Engineer: The target is the L-lactate utilization operon repressor from Pseudomonadota: MEIRREKTEAGSGYDRVVKFLRDQLLNGELKAGDSLLPERELSAKLGVSRPVLREALRALAMVGAVEIRHGVGTVITKPDVSILGEFFTFVLAHQPNVVDDVMQARIAIERQAVRLACRRATQSDYDRLAACLGEIIETIRTPELGALADFRFHESIVTASGSPTLINIISPSAC

The starting minibinder is: SFKITYYSIFLFLELVKEGGINKEKNFKKGYKELIKLAELDGDEEYAKELWEAFENDKVFDVILQ

Predicted structure:
Amino acid sequence: MEIRREKTEAGSGYDRVVKFLRDQLLNGELKAGDSLLPERELSAKLGVSRPVLREALRALAMVGAVEIRHGVGTVITKPDVSILGEFFTFVLAHQPNVVDDVMQARIAIERQAVRLACRRATQSDYDRLAACLGEIIETIRTPELGALADFRFHESIVTASGSPTLINIISPSAC
Amino acid sequence: SFKITYYSIFLFLELVKEGGINKEKNFKKGYKELIKLAELDGDEEYAKELWEAFENDKVFDVILQ
Repeated sequence: MEIRREKTEAGSGYDRVVKFLRDQLLNGELKAGDSLLPERELSAKLGVSRPVLREALRALAMVGAVEIRHGVGTVITKPDVSILGEFFTFVLAHQPNVVDDVMQARIAIERQAVRLACRRATQSDYDRLAACLGEIIETIRTPELGALADFRFHESIVTASGSPTLINIISPSAC
Repeated sequence: SFKITYYSIFLFLELVKEGGINKEKNFKKGYKELIKLAELDGDEEYAKELWEAFENDKVFDVILQ
């Protein structure tokens, strides 16, 4: 029986890069707009190969944590979670019934959001929700648009809850 | 899908009922969407039930059953 603990070089190297950036951001040593050390120096500092560092930085760039600027270097950016929202929209439009467990998790989150919203929702929240319902009805026969309208309704429920954690879970692109 | 849309409307109605402000106004807004959906779905028996409750000002009785 083989025990696997941080033995895969690519996975361990990726974790070191992410941990470094997270720690630097949390302690204030880095902030949005700052440039990272040159790739050669950073790879040496973190004890990872340059290809492993490049892979990690490209992955972070895809989610908006850094921006790789050709000829300039890599810059810390504010996370852009709108790409995750676009990905979820694509998944729902392509396979709306992919996993029953996903639907059950969504229902559980929305039920809890309603419990909180009961005490916190404003008339503006109710007006927005009612407008979203109208959009869902208008797009009932257009599945792609209907899925987006339905998502906006559920996002609005979670927003009305006032729970930052629930909002971040269901609406990663909430600006 | 009709099934997901029914769920969304019922969730809105529950929210309004359990602690909403302007309950009658907001509940009737969601109730009217439910009637529209039932008519679009071709569920004539349900749509008739909803219309009768709306006309008799008994909308809470129908939904809560």

Where do they meet?

Analyst: The binder's first helix lies along a mostly helical target surface, including the nonpolar V114, Y126, L133, I140 and F153. The following loop and second helix reach target Q123, D127 and I137. Every structure and binding effect here is computed, not measured. Each trial is compared with the baseline, the best design so far.

Engineer: Would the binder change F12->Y be a step backward?

Analyst: No, a predicted step forward, and it becomes the baseline. This first-helix ring still rests against target L129, A130, L133 and F153, though it loses Y126. The contacts don't explain the gain.

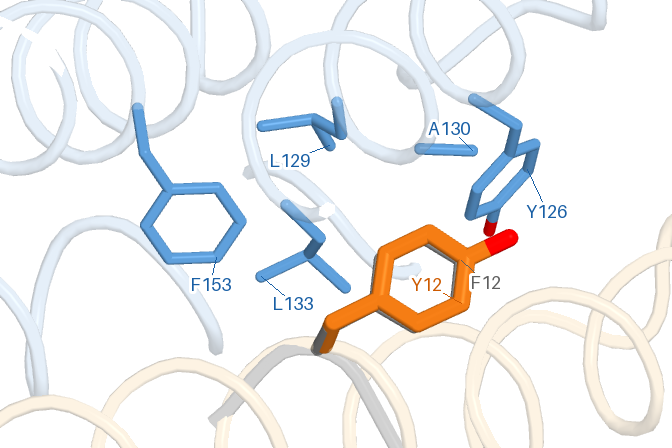
F12->Y beside target Y126, L129, A130, L133 and F153, with the old side chain gray, the new orange and the target blue. Each close-up shows one of several predicted models, with close polar atoms joined by dashes; the discussion ignores those that don't recur across predictions.

Engineer: Does E33->P give better affinity?

Analyst: No, about equal predicted affinity, so the baseline stays. In the second helix, glutamate leans on target I137, while proline only grazes L133 and I137. That packing seems dispensable.

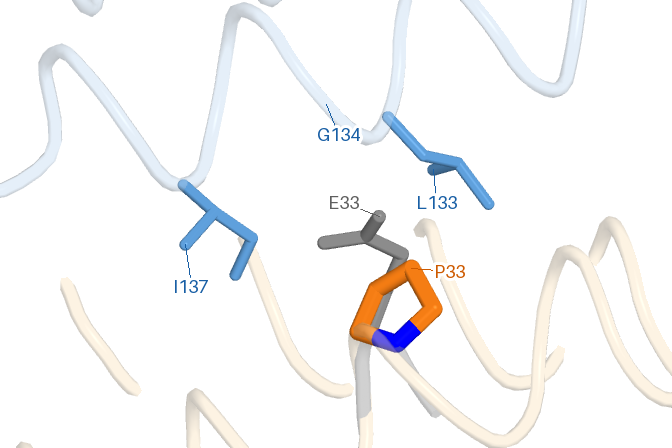
E33->P near target L133, G134 and I137.

Engineer: After I9->V, does binding go down?

Analyst: No, it stays level in the prediction, and I9 remains. The shorter first-helix side chain loosens its hold on target L133. Elsewhere, binder Y7 gains a hydrogen bond to target E110 while binder I4 and L37 lose packing, perhaps balancing out.

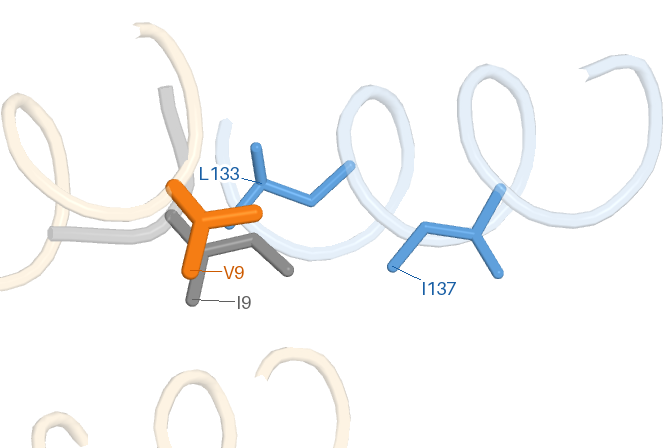
I9->V near target L133 and I137.

Engineer: Are L15->K, K29->A and K36->A together expected to increase affinity?

Analyst: No, a large decrease is expected, with no reliable bound structure. First-helix L15 normally nestles among target V114, A117, C118 and Y126, where a charge probably fits badly. In the second helix, the alanines remove K29's salt bridge to target D127 and K36's faint contact with I137. The effects can't be separated.

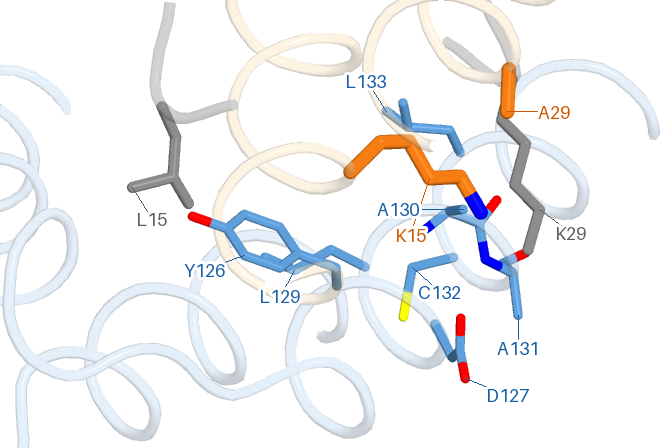
L15->K and K29->A overlaid on the earlier pose, near target Y126, D127, A130 and L133.

Engineer: Which way does affinity move with S1->L, L11->Y and L40->E?

Analyst: Sharply downward in the prediction, leaving the pose uncertain. In the baseline, terminal S1 and second-helix L40 only brush the area around target I140, while first-helix L11 sits against E110 and V114. A bulky ring there is one possible cause.

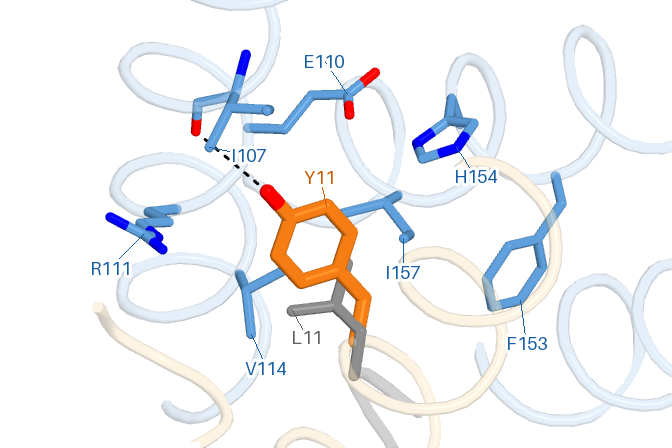
L11->Y among target I107, E110, R111 and V114.

Engineer: Is the variant with I9->L, E33->V and L37->Y worse at binding?

Analyst: Yes, it is predicted to be far worse, with no dependable pose. The original residues cover target L133, I137 and I140. Tyrosine may crowd the second helix against that patch, but nothing isolates it.

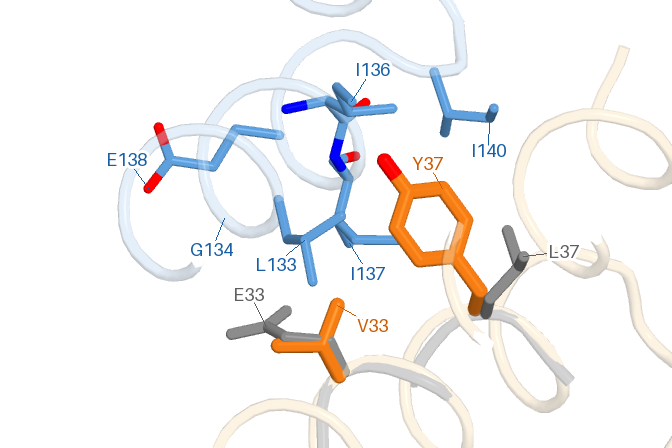
L37->Y and E33->V overlaid on the earlier pose, near target L133, I137 and I140.

Engineer: Would L37->S alone be a step backward?

Analyst: Yes, predicted binding worsens. Leucine covers target I137 and I140, whereas small, polar serine hardly reaches I137. New packing by binder L11 and K36 apparently doesn't compensate.

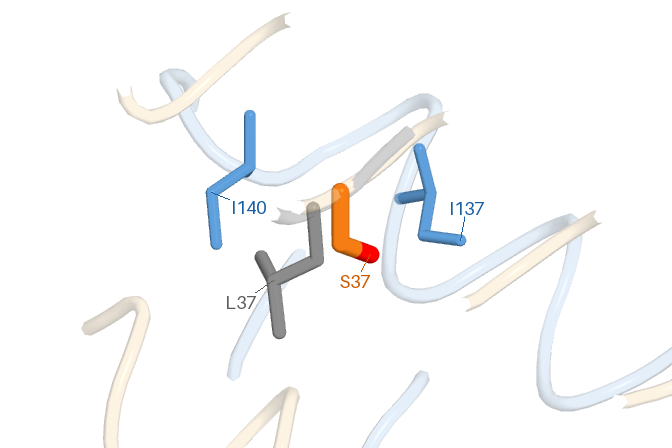
L37->S beside target I137 and I140.

Engineer: Does E33->N improve on the baseline's affinity?

Analyst: No, the computed affinity is about equal, so E33 stays. Asparagine rests on target I137 as glutamate does. Together with the proline result, this suggests the charge matters little.

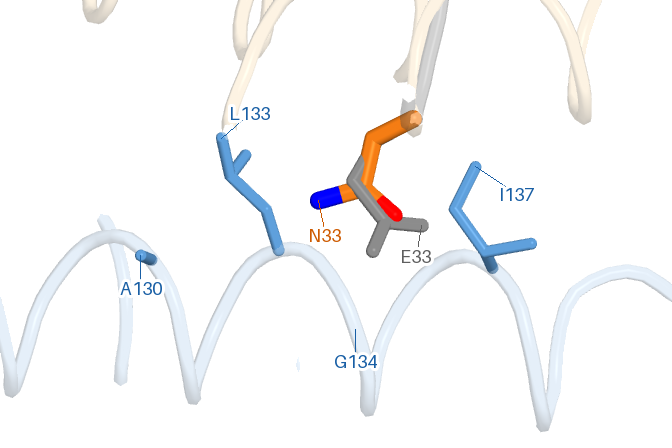
E33->N near target A130, L133, G134 and I137.

Engineer: Does binding go down after N22->T?

Analyst: Yes, it is predicted to go down. This loop asparagine hydrogen-bonds to target Q123, but threonine makes no lasting contact, and neighbouring binder I21 loses target Y126. The amide probably helps hold the loop in place.

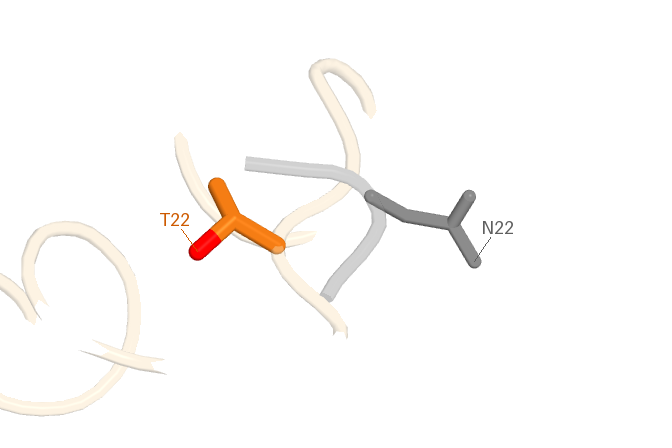
N22->T with the old binder overlaid on the new pose, and no target residue close enough to draw.

Engineer: Is G19->I expected to increase affinity?

Analyst: No, a decrease is expected. At the first helix's end, glycine skims target C118 and Y126, and isoleucine settles against C118. The added contact doesn't explain the loss, but glycine may allow a backbone turn that isoleucine resists.

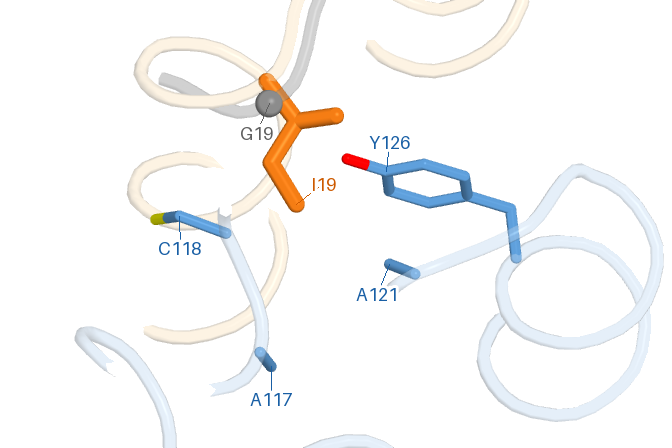
G19->I near target A117, C118, A121 and Y126.

Engineer: Which direction does affinity take with T5->L?

Analyst: Downward, by prediction. Both side chains meet target I136 and I140 from early in the first helix, so the contacts offer no explanation. Being more hydrophobic is apparently not enough.

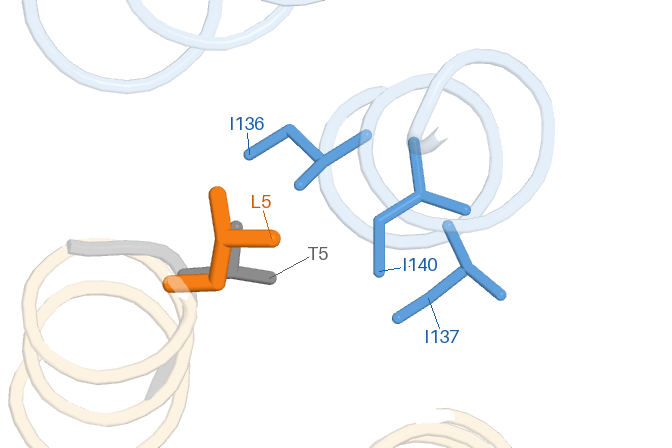
T5->L beside target I136, I137 and I140.

Engineer: Is the combination of I21->Y, K29->H and L37->M worse than the baseline?

Analyst: Yes, much worse in the model. The loop tyrosine keeps target Y126 and adds Q123. However, histidine trades the D127 salt bridge for packing on A130, and methionine keeps I140 but loses I137. Either loss could contribute.

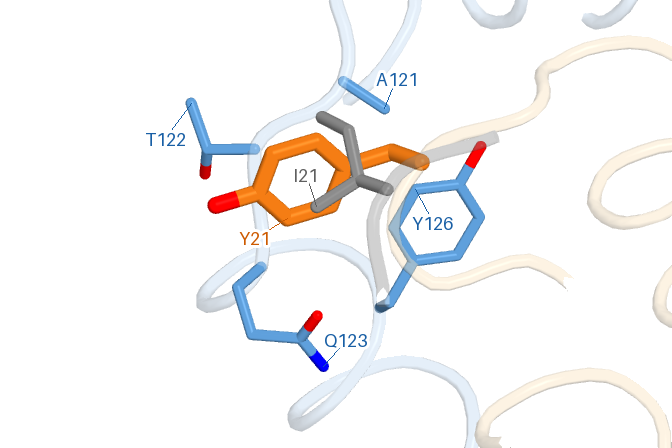
I21->Y near target A121, T122, Q123 and Y126.

Engineer: Would Y7->F, V16->I and N26->D be a step backward?

Analyst: Yes, modelled binding worsens. In the first helix, F7 retains target I107 and H154 and adds E110, while I16 retains Y126. Second-helix D26 still hydrogen-bonds to Q123, but loses Y126 and puts negative charge near D127. Repulsion is a plausible, unproven cause.

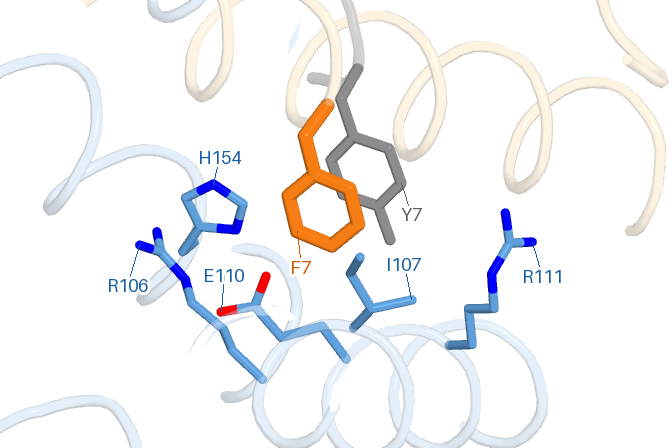
Y7->F near target I107, E110, R111 and H154.

Engineer: Does G30->L give better affinity?

Analyst: No, far poorer predicted affinity, and no credible pose. This second-helix glycine lies just within reach of target L133, so there is probably no room for leucine.

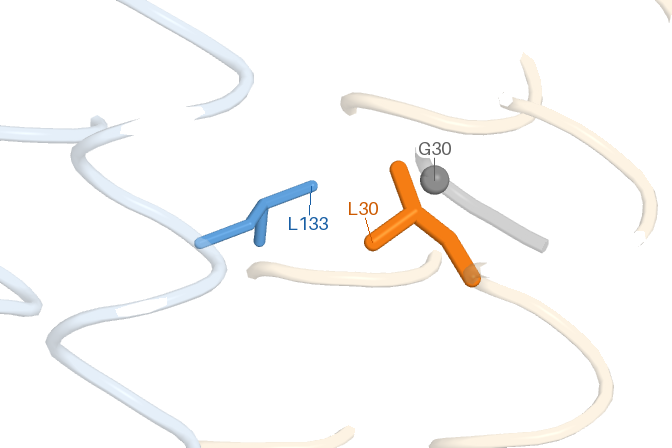
G30->L beside target L133.

Engineer: After Y12->I, does binding drop?

Analyst: Yes, the prediction drops steeply and finds no trustworthy placement. Tyrosine spans target L129, A130, L133 and F153. Since phenylalanine also sits there, the pocket seems to suit a flat ring better than a short, branched side chain.

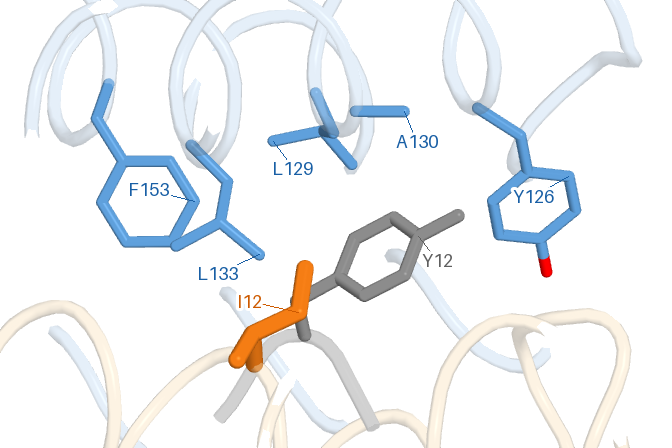
Y12->I among target Y126, L129, A130, L133 and F153.

Engineer: Should we expect higher affinity from S8->Q, L11->F and I21->K?

Analyst: No, a large decrease is expected. In the first helix, serine hydrogen-bonds to target D150 and H154, while glutamine keeps only the D150 bond. F11 shifts off V114 toward I107 and R111, and loop K21 loses Y126. Blame can't be assigned to one change.

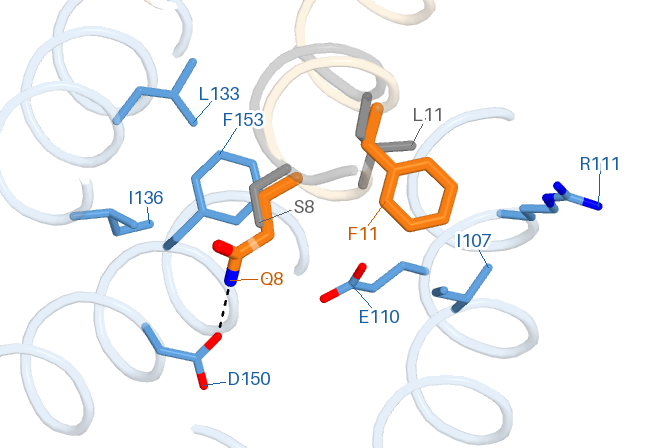
S8->Q and L11->F near target I107, E110, R111, D150 and F153.

Engineer: Where does affinity move with L15->Y?

Analyst: Far downward in the model, with no convincing complex. Leucine's niche among target V114, A117, C118 and Y126 probably can't take a large, polar-tipped ring. That agrees with the variant carrying lysine here.

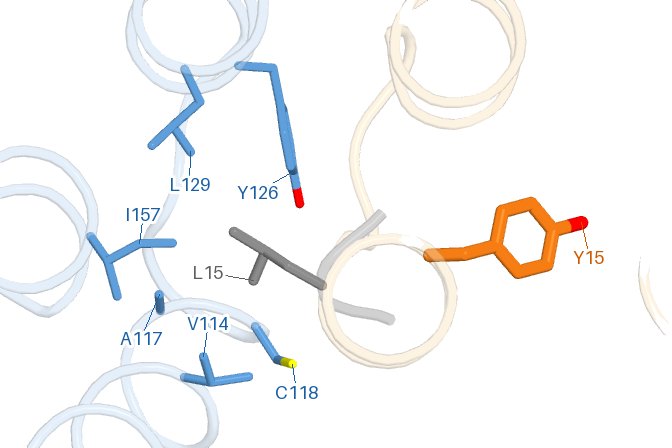
L15->Y overlaid on the earlier pose, among target V114, A117, C118 and Y126.

Engineer: Is the variant with T5->I, E18->L and K23->M worse at binding?

Analyst: No, it is predicted to be better, and becomes the baseline. I5 keeps target I136 and I140, and unlike leucine retains threonine's branching near the backbone. Late in the first helix, L18 adds packing on R115 to the C118 contact. Second-helix position 23 makes no stable target contact either way. Binder Y7 also gains a hydrogen bond to target E110. No single change can take the credit.

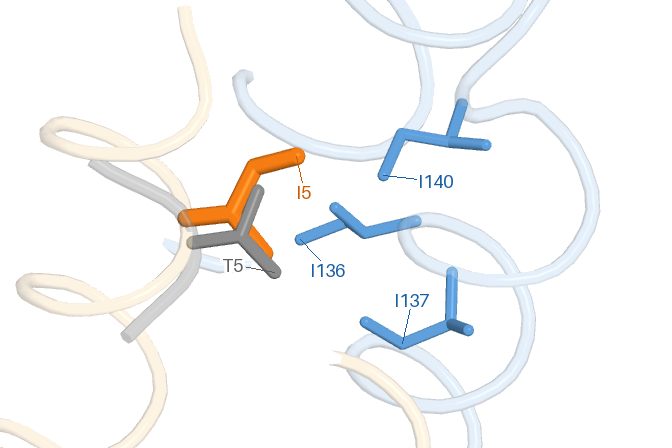
T5->I beside target I136, I137 and I140.

Engineer: Which design is best overall?

Analyst: The one carrying F12->Y, T5->I, E18->L and K23->M, predicted to bind far better than the start: SFKIIYYSIFLYLELVKLGGINMEKNFKKGYKELIKLAELDGDEEYAKELWEAFENDKVFDVILQ

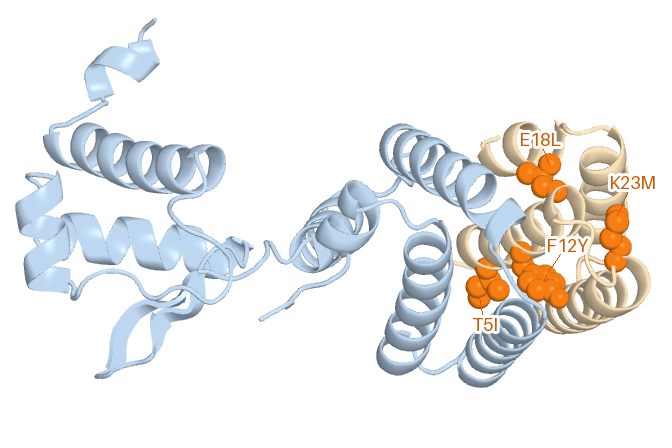
The final complex, with the target pale blue, the binder pale orange and side chains differing from the start as orange spheres.

Engineer: So what does this target want from a binder?

Analyst: The predictions favor a first helix with closely fitted side chains: tyrosine at binder position 12 against target L133 and F153, and leucine at 15 between V114 and Y126. They also favor leucine at 37 near I137 and I140, asparagine at 22 for Q123, and glycine at 19 and 30.

Evidence from combined changes is less certain. It supports I5, L11 and L18 for packing, S8 for hydrogen bonds to target D150 and H154, and K29 with neutral N26 near D127. Binder position 33 tolerates proline or asparagine, and 9 tolerates valine.

Avoid losing the ring at 12, bulk at 15, 19 or 30, leucine at 5, serine at 37 and threonine at 22. Rings at 11, charge at 15 and an acid beside target D127 are also suspect.